# Mutations in a minibinder against a nuclear transport factor 2 family protein

The starting minibinder covered a largely hydrophobic face of β-strands, together with the bordering loops, on a nuclear transport factor 2 family protein from *Cupriavidus*. All structures were modeled, and all binding outcomes were predicted from them rather than measured.

Target sequence: MNRRNVLVLAATSVAGLHAAGASAQQSSGIEAIKAANQAFYAALSARDTKAMVALWANKPYVVNIGPRSKTVAVGYADAVSGYWPAAFDAFSEMAVSPASIDQVQTDGKLAWVIGTESAVLQPRAGGEALKFETFFTNIFEKNGSRWLLVSHHAQVIPK

Starting binder (69 residues): MRVVIVRFRGRPIAAVYIPDDGDEPVVVYFYDGRYKAERVRDLREFFRELAREYGVDDINDDLTIEVID

Computed backbone of the complex, before any changes:
């Protein structure tokens, strides 16, 4: 970390990469990643299939592991276009939002957001709402000017 | 982007996301009690260390990988 431009804006540590404007671009990139992460939780809580599937990269390597999943869904059909309608059908209400954001990082092409979620899910079949917290990791890939999801993983935090 | 799914005795334990252009991969762990995503500087050493963590010498019948392009 010996570059002024990196440091000016933390910049650059990004890893040892460098430029006078690097920190400003990095900060702008971080805000776009945070916005993409917020959009995911908005679509999830609205149970909006169209909005949700539009947030994901249409790629064979996308991954989805929900808090109740026993397997890893891989590929757009299983992880995204089939996954989210089924999840939204299983619950009549889904109140899921970040409780904390612990890490937001990027190398300019891949980004990850790590934190915790607070979730209240009402099964459509009835019964009591499921209330729990998770650790989450969301990974995004840059596609043009957009950050698209390539991985969502949520893991229930034991009490 | 290339993705490697790592399984131990059939259970997925990690996904490694490998960019096409040689940028550092990112690993996501699926193990209970661990939600970490971290950069991987050296894939060979990563897999060697992961194998050691699971009590095996290398990728084998118990610790398997699936590569998705």
């Amino acid at each position: 970390m010996n570059r002024r431009n990196v440091l000016v804006l933390a910049a650059t540590s990004v890893a040892g990469l460098h430029a006078a404007g690097a920190s400003a671009q990095q900060s702008s990139g971080i805000e776009a990643i945070k916005a993409a992460n917020q959009a995911f939780y908005a679509a999830l809580s609205a149970r909006d299939t169209k909005a949700m599937v539009a947030l994901w990269a249409n790629k064979p390597y996308v991954v989805n592991i929900g808090p109740r999943s026993k397997t890893v869904a891989v590929g757009y059909a299983d992880a995204v276009s089939g996954y989210w309608p089924a999840a939204f059908d299983a619950f009549s209400e889904m109140a899921v939002s970040p409780a904390s954001i612990d890490q937001v990082q990027t190398d300019g092409k891949l980004a990850w957001v790590i934190g915790t979620e607070s979730a209240v899910l009402q099964p459509r079949a009835g019964g009591e709402a499921l209330k729990f917290e998770t650790f989450f990791t969301n990974i995004f890939e840059k596609n043009g000017s957009r950050w698209l999801l390539v991985s969502h993983h949520a893991q229930v935090i034991p009490k | 982007m290339r993705v490697v799914i790592v399984r131990f005795r059939g259970r997925p334990i990690a996904a490694v996301y490998i960019p096409d252009d040689g940028d550092e991969p990112v690993v996501v762990y699926f193990y209970d009690g661990r939600y970490k995503a971290e950069r991987v500087r050296d894939l060979r050493e990563f897999f060697r260390e992961l194998a050691r963590e699971y009590g095996v010498d290398d990728i084998n019948d118990d610790l398997t990988i699936e590569v998705i392009d």

Each variant was made from, and compared with, the best design so far, called the template. All mutations were in the binder.

## Phenylalanine 30 to proline

The model suggested that phenylalanine 30 to proline left affinity lower than before. This strand residue had rested against target Ile65, Val72 and His153, and the variant had no reliable placement. Proline offers less surface and no backbone NH for strand pairing, either of which may have mattered in this pose.

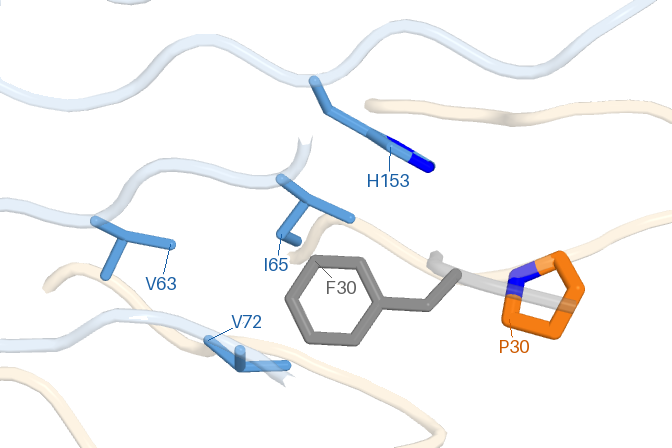
Phenylalanine 30 to proline overlaid on the earlier pose near target Val63, Ile65, Val72 and His153, with the old side chain gray, the new one orange and target residues blue. Dashes in these pictures mark polar contacts in a single prediction; the text goes by what most predictions agree on, which may be fewer bonds.

## Proline 19 to tyrosine and valine 28 to threonine

With proline 19 to tyrosine and valine 28 to threonine, predicted binding went down. Binder Pro19, in a loop, had made no lasting contact, while the strand residue Val28 had touched target Ile139. The complex became uncertain, and the effects of the two mutations could not be separated.

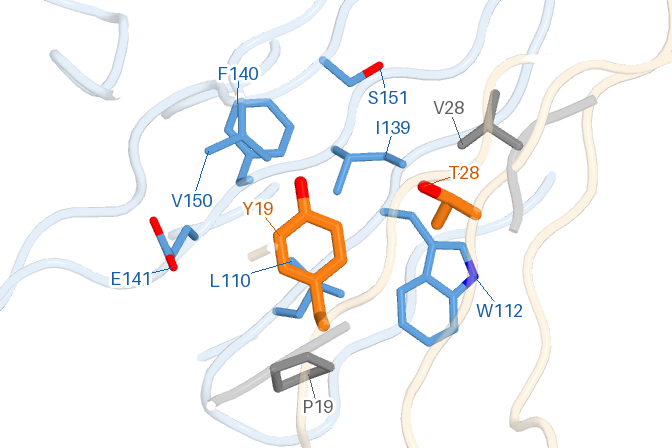
Proline 19 to tyrosine and valine 28 to threonine overlaid on the earlier pose, with target Leu110, Trp112 and Ile139.

## Phenylalanine 30 to proline and isoleucine 68 to valine

When the binder carried phenylalanine 30 to proline and isoleucine 68 to valine, its computed affinity fell. Binder Ile68, on the last strand, had lain against target Pro60, Tyr61 and Val74. Both mutations trimmed hydrophobic contact residues, and no dependable pose emerged.

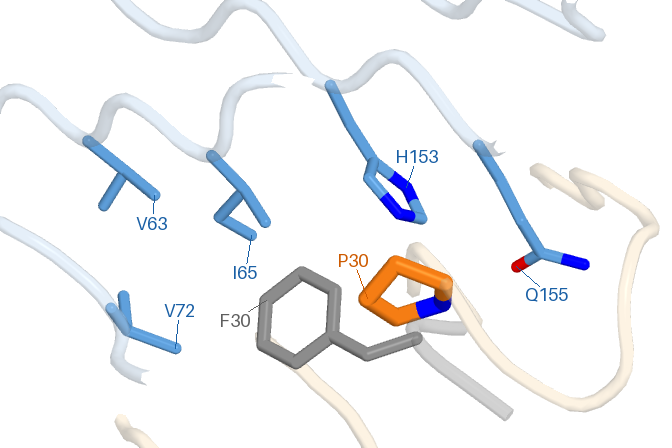
Phenylalanine 30 to proline overlaid on the earlier pose near target Ile65, Val72 and His153.

## Proline 25 to glycine

In our screen, proline 25 to glycine was predicted to leave binding about unchanged. Neither residue at this loop position engaged the target consistently. Binder Pro19 reached target Leu110, and binder Asp23 moved clear of the like-charged target Asp107, without evident benefit. The starting design remained the template.

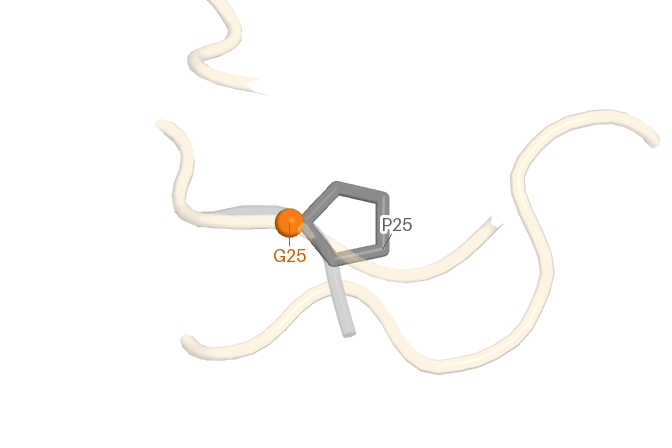
Proline 25 to glycine, with no target residue close enough to show.

## Valine 26 to proline and phenylalanine 30 to proline

The model suggested that valine 26 to proline with phenylalanine 30 to proline left affinity far higher than before. Binder Val26, in a loop, had touched target Leu110 and Trp112, but neither new proline held a contact. Instead the binder shifted. Its Pro12 gained target Val74, its Tyr17 traded target Val63 and a hydrogen bond to Ser151 for Leu110, and its Met1 left target Tyr61. Binder Glu24 approached the like-charged target Asp107.

Because Pro30 alone had been unfavorable, the gain needed Pro26, although Pro26 was never tested by itself. Backbone restraint may have favored the new seating. This variant became the template.

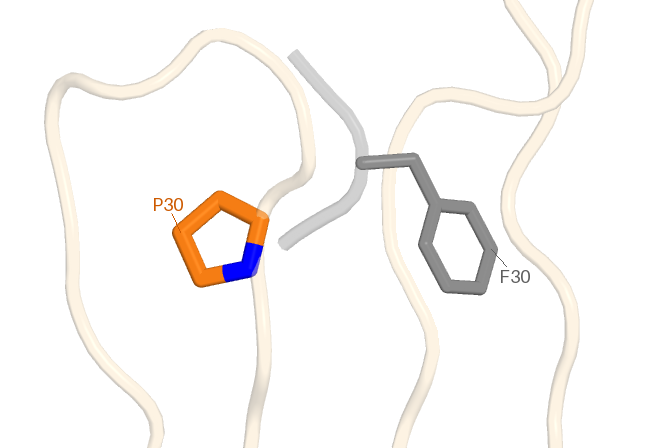
Phenylalanine 30 to proline, with the old binder overlaid on the new pose and no target residue close enough to show.

## Lysine 36 to asparagine

For lysine 36 to asparagine, predicted binding dropped sharply. This loop lysine had leaned on target Ile114, and the variant could not be placed with confidence. Short, polar asparagine probably could not replace lysine's hydrocarbon stem.

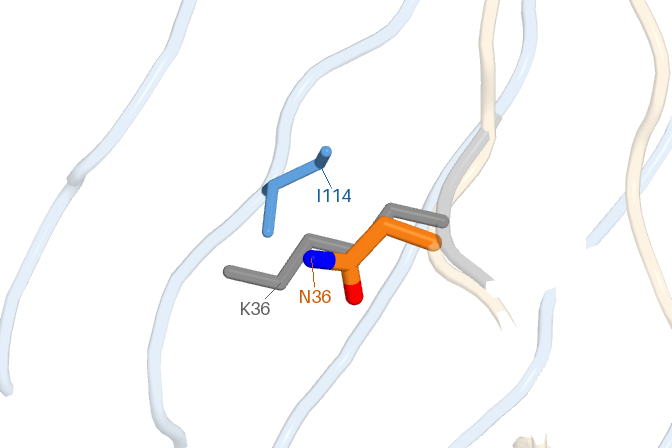
Lysine 36 to asparagine overlaid on the earlier pose beside target Ile114.

## Proline 19 to tyrosine

With the binder modified by proline 19 to tyrosine alone, computed affinity fell. The proline had only grazed target Asp107, whereas tyrosine hydrogen-bonded to it and also met target Lys109 and Leu110. Binder Asp21, however, stopped packing against Lys109. That loss, or a less rigid loop, may have outweighed the added contacts.

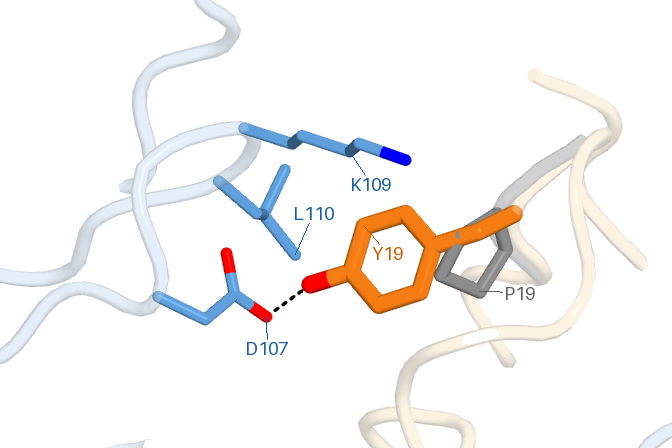
Proline 19 to tyrosine near target Asp107, Lys109 and Leu110, with the old binder overlaid on the new pose.

## Isoleucine 68 to valine

In our screen, isoleucine 68 to valine was predicted to weaken binding greatly. The isoleucine had sat against target Pro60 and Tyr61, and the variant lacked a credible pose. Valine is just one carbon smaller, suggesting that this patch needed the full reach of isoleucine.

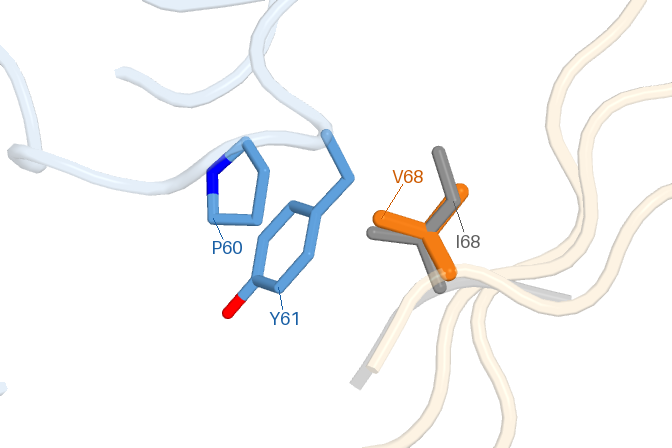
Isoleucine 68 to valine overlaid on the earlier pose beside target Pro60 and Tyr61.

## Alanine 37 to asparagine and aspartate 69 to asparagine

The model suggested that alanine 37 to asparagine with aspartate 69 to asparagine left affinity much lower than before. Binder loop residue 37 still touched target Trp112, and terminal residue 69 still brushed target Pro60 and Tyr61. However, the pose moved, and binder Arg39 lost both Trp112 and its hydrogen bond to the target Thr106 backbone. This was a plausible cause, though not traceable to either mutation alone.

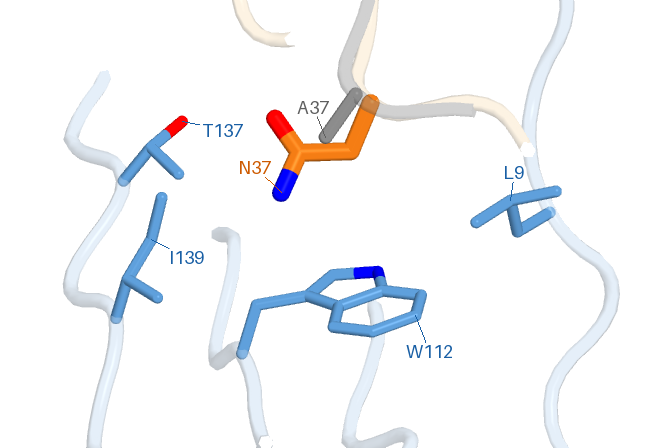
Alanine 37 to asparagine near target Trp112, Thr137 and Ile139, with the old binder overlaid on the new pose.

## Methionine 1 to glutamate and tyrosine 17 to histidine

With methionine 1 to glutamate and tyrosine 17 to histidine, predicted binding went down steeply. Binder Met1 had contacted target Leu110 and Glu141, and the strand residue Tyr17 had covered target Leu110 and Ile139. No trustworthy pose remained. Glutamate might have repelled Glu141, and histidine offered a smaller, more polar ring.

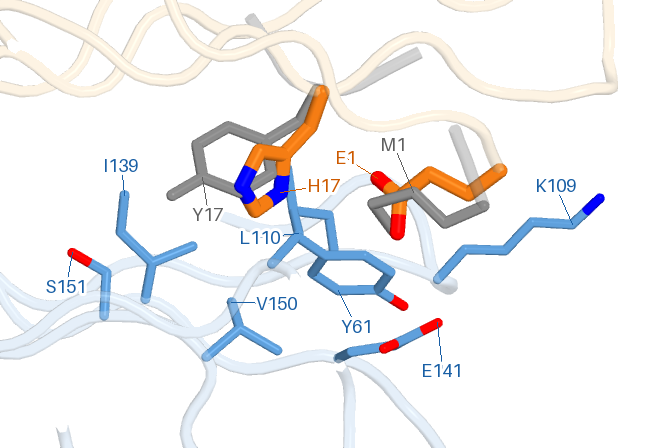
Methionine 1 to glutamate and tyrosine 17 to histidine overlaid on the earlier pose near target Leu110, Ile139 and Glu141.

## Tyrosine 29 to glutamate

Once tyrosine 29 to glutamate was introduced, computed affinity fell markedly. This strand tyrosine had hydrogen-bonded to target Thr137 and His153 while lying against both and Ile139. The variant's placement was uncertain, probably because glutamate removed the ring and brought charge onto a partly hydrophobic surface.

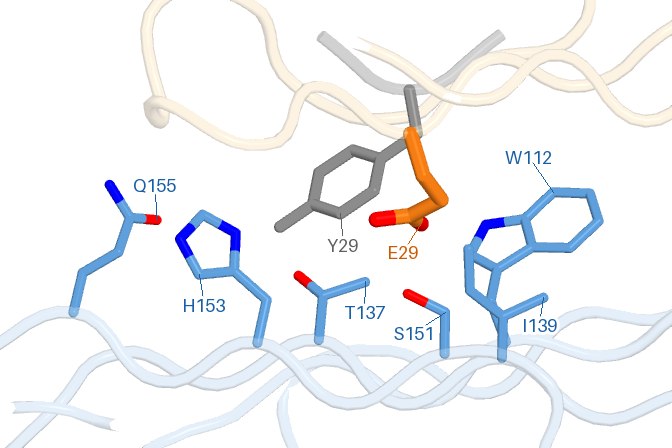
Tyrosine 29 to glutamate overlaid on the earlier pose near target Thr137, Ile139 and His153.

## Valine 28 to proline

In our screen, valine 28 to proline was predicted to weaken binding severely. Binder Val28 had no persistent target contact in this template, so lost packing did not explain the absence of a reliable pose. Proline may have distorted the strand carrying binder Tyr29.

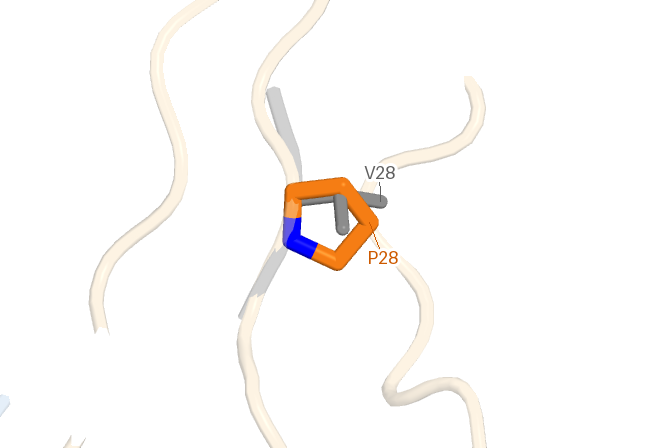
Valine 28 to proline overlaid on the earlier pose, with no target residue close enough to show.

## Lysine 36 to methionine

The model suggested that lysine 36 to methionine left affinity about where it was. Methionine kept the contact with target Ile114, although binder Asp21 no longer packed against target Lys109. Together with the asparagine result, this implied that a long hydrocarbon reach mattered more than charge. The template retained lysine.

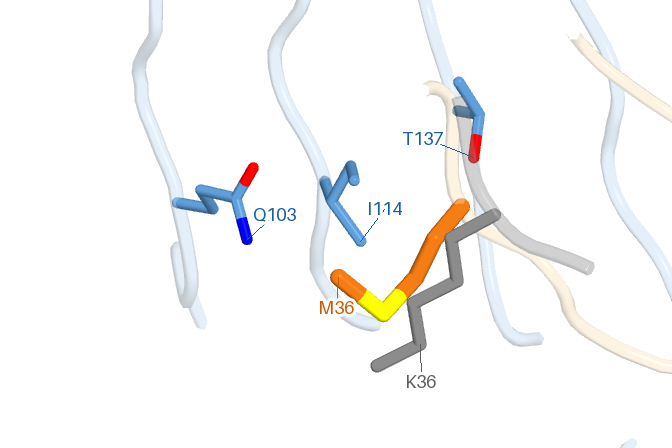
Lysine 36 to methionine near target Gln103, Ile114 and Thr137.

## Valine 3 to asparagine

For valine 3 to asparagine, predicted binding declined greatly. The valine, on the first strand, had rested on target Tyr61, and the variant found no convincing position. Asparagine is more polar and a poorer strand former, so both contact and fold may have suffered.

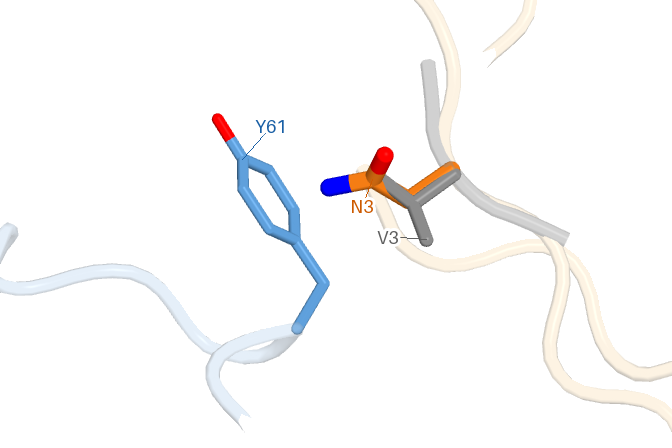
Valine 3 to asparagine overlaid on the earlier pose beside target Tyr61.

## Proline 12 to glutamine and aspartate 21 to lysine

When the binder was changed by proline 12 to glutamine and aspartate 21 to lysine, computed affinity fell sharply. Binder Pro12, in the second strand, had met target Val72 and Val74, and the loop residue Asp21 had formed a salt bridge with target Lys109. The pose became indeterminate. Either a polar group at the valines or a positive charge facing Lys109 could have been responsible.

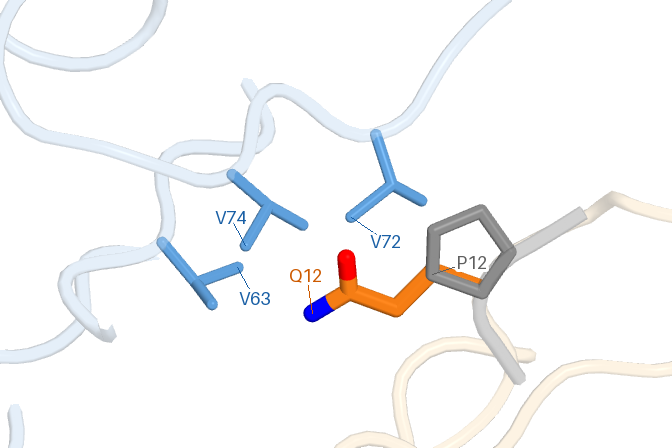
Proline 12 to glutamine overlaid on the earlier pose near target Val63, Val72 and Val74.

## Methionine 1 to tyrosine and glutamate 24 to methionine

In our screen, methionine 1 to tyrosine with glutamate 24 to methionine was predicted to weaken binding. Binder Tyr1 kept target Leu110, gave up Glu141, and gained Lys109 and a hydrogen bond to Asp107. In the binder loop, Met24 touched Asp107 without the former charge repulsion, while Asp21 lost its packing on Lys109. These mixed changes did not clearly explain the decline.

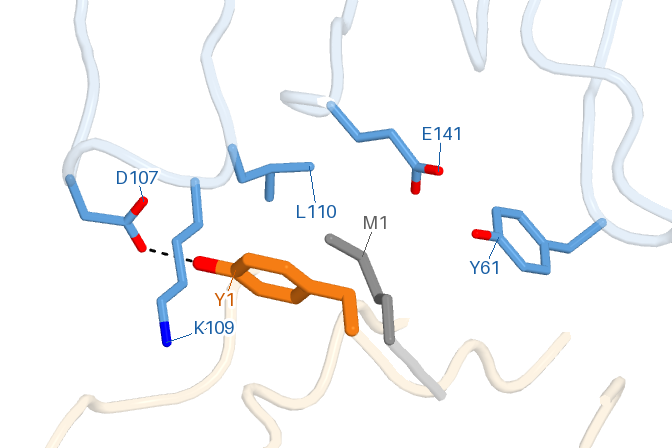
Methionine 1 to tyrosine near target Asp107, Lys109, Leu110 and Glu141.

## Valine 28 to threonine

The model suggested that valine 28 to threonine left affinity higher than before. Neither residue contacted the target steadily, so the interface offered no explanation. Unlike proline, threonine preserves a strand-favoring branched shape and the backbone NH. Its earlier, unfavorable test had included Tyr19 and used a template whose Val28 touched target Ile139. This variant became the template.

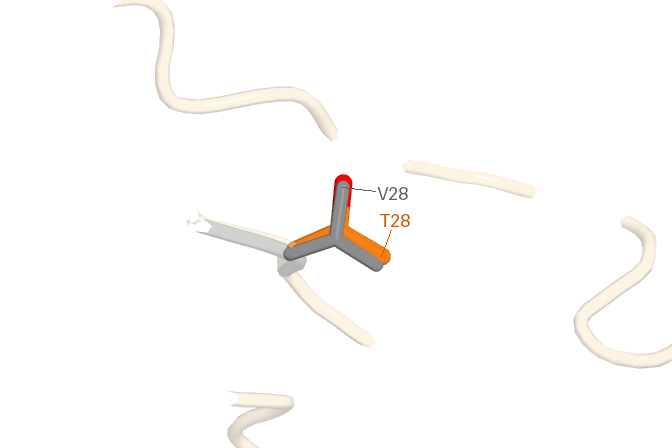
Valine 28 to threonine, with no target residue close enough to show.

## Tyrosine 35 to phenylalanine

With tyrosine 35 to phenylalanine, predicted binding went up. This loop tyrosine had contacted target Phe135, His153 and Gln155, hydrogen-bonding to the last. Phenylalanine gave up that bond but kept the packing and added target Phe136 and Ala154. Removing the hydroxyl apparently let the ring settle more closely. The mutation was carried into the template.

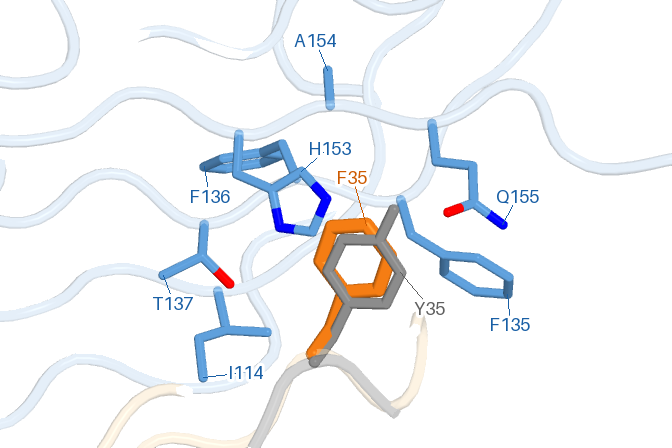
Tyrosine 35 to phenylalanine near target Phe135, Phe136, His153, Ala154 and Gln155.

## Methionine 1 to arginine and tyrosine 17 to phenylalanine

With the binder modified by methionine 1 to arginine and tyrosine 17 to phenylalanine, computed affinity fell steeply. In this template, binder Met1 had touched target Tyr61, Leu110 and Glu141, and Tyr17 had lain on target Leu110 and Ile139. The variant had no dependable pose. The added charge, the missing hydroxyl or both may have been at fault.

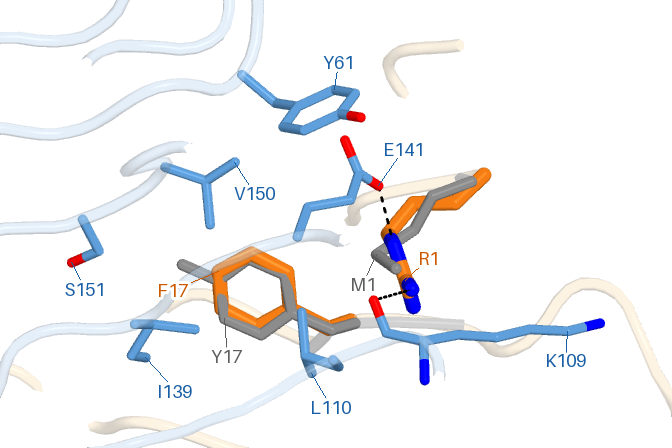
Methionine 1 to arginine and tyrosine 17 to phenylalanine overlaid on the earlier pose near target Tyr61, Leu110, Ile139 and Glu141.

## Final design and preferences of the target

The best design combined valine 26 to proline, valine 28 to threonine, phenylalanine 30 to proline and tyrosine 35 to phenylalanine. It was predicted to bind far better than the start, with a confidently modeled interface.

Final binder: MRVVIVRFRGRPIAAVYIPDDGDEPPVTYPYDGRFKAERVRDLREFFRELAREYGVDDINDDLTIEVID

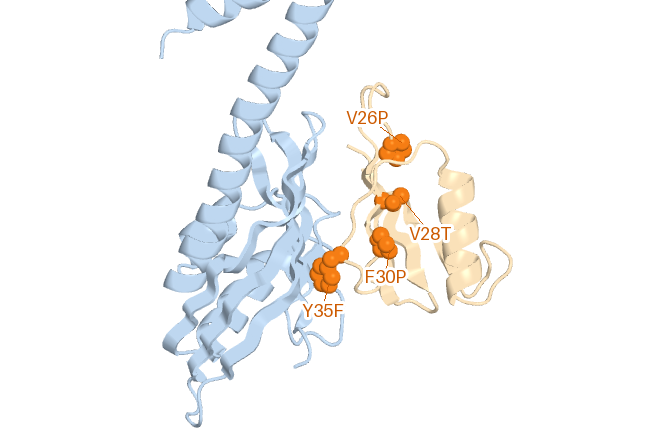
The final complex, with the target pale blue, the binder pale orange and side chains differing from the start as orange spheres.

The predictions favored aromatic binder residues over the target's strands: Tyr29 packing and hydrogen-bonding at Thr137 and His153, and Phe35 against Phe135 and its neighbors. At target Tyr61 they favored hydrophobic Val3 and Ile68, and at target Ile114 a long side chain, lysine or methionine, at binder position 36. Away from direct contact, they favored Pro26 with Pro30, and Thr28.

Other binder contacts were untested or changed only in pairs, so their individual importance was less certain. Met1, Tyr17 and Val27 surrounded target Leu110, Pro12 met target Val72 and Val74, Tyr31 covered target Val63 and Ile65, and Ala37 and Arg39 lay against target Trp112. Asp21 paired with target Lys109, and Arg39 with the target Thr106 backbone.

The predictions disfavored shortening these hydrophobic contacts or making them polar, placing proline at binder position 28, and introducing Pro30 without Pro26. Tyrosines that added hydrogen bonds to target Asp107 appeared only in variants predicted to bind more weakly.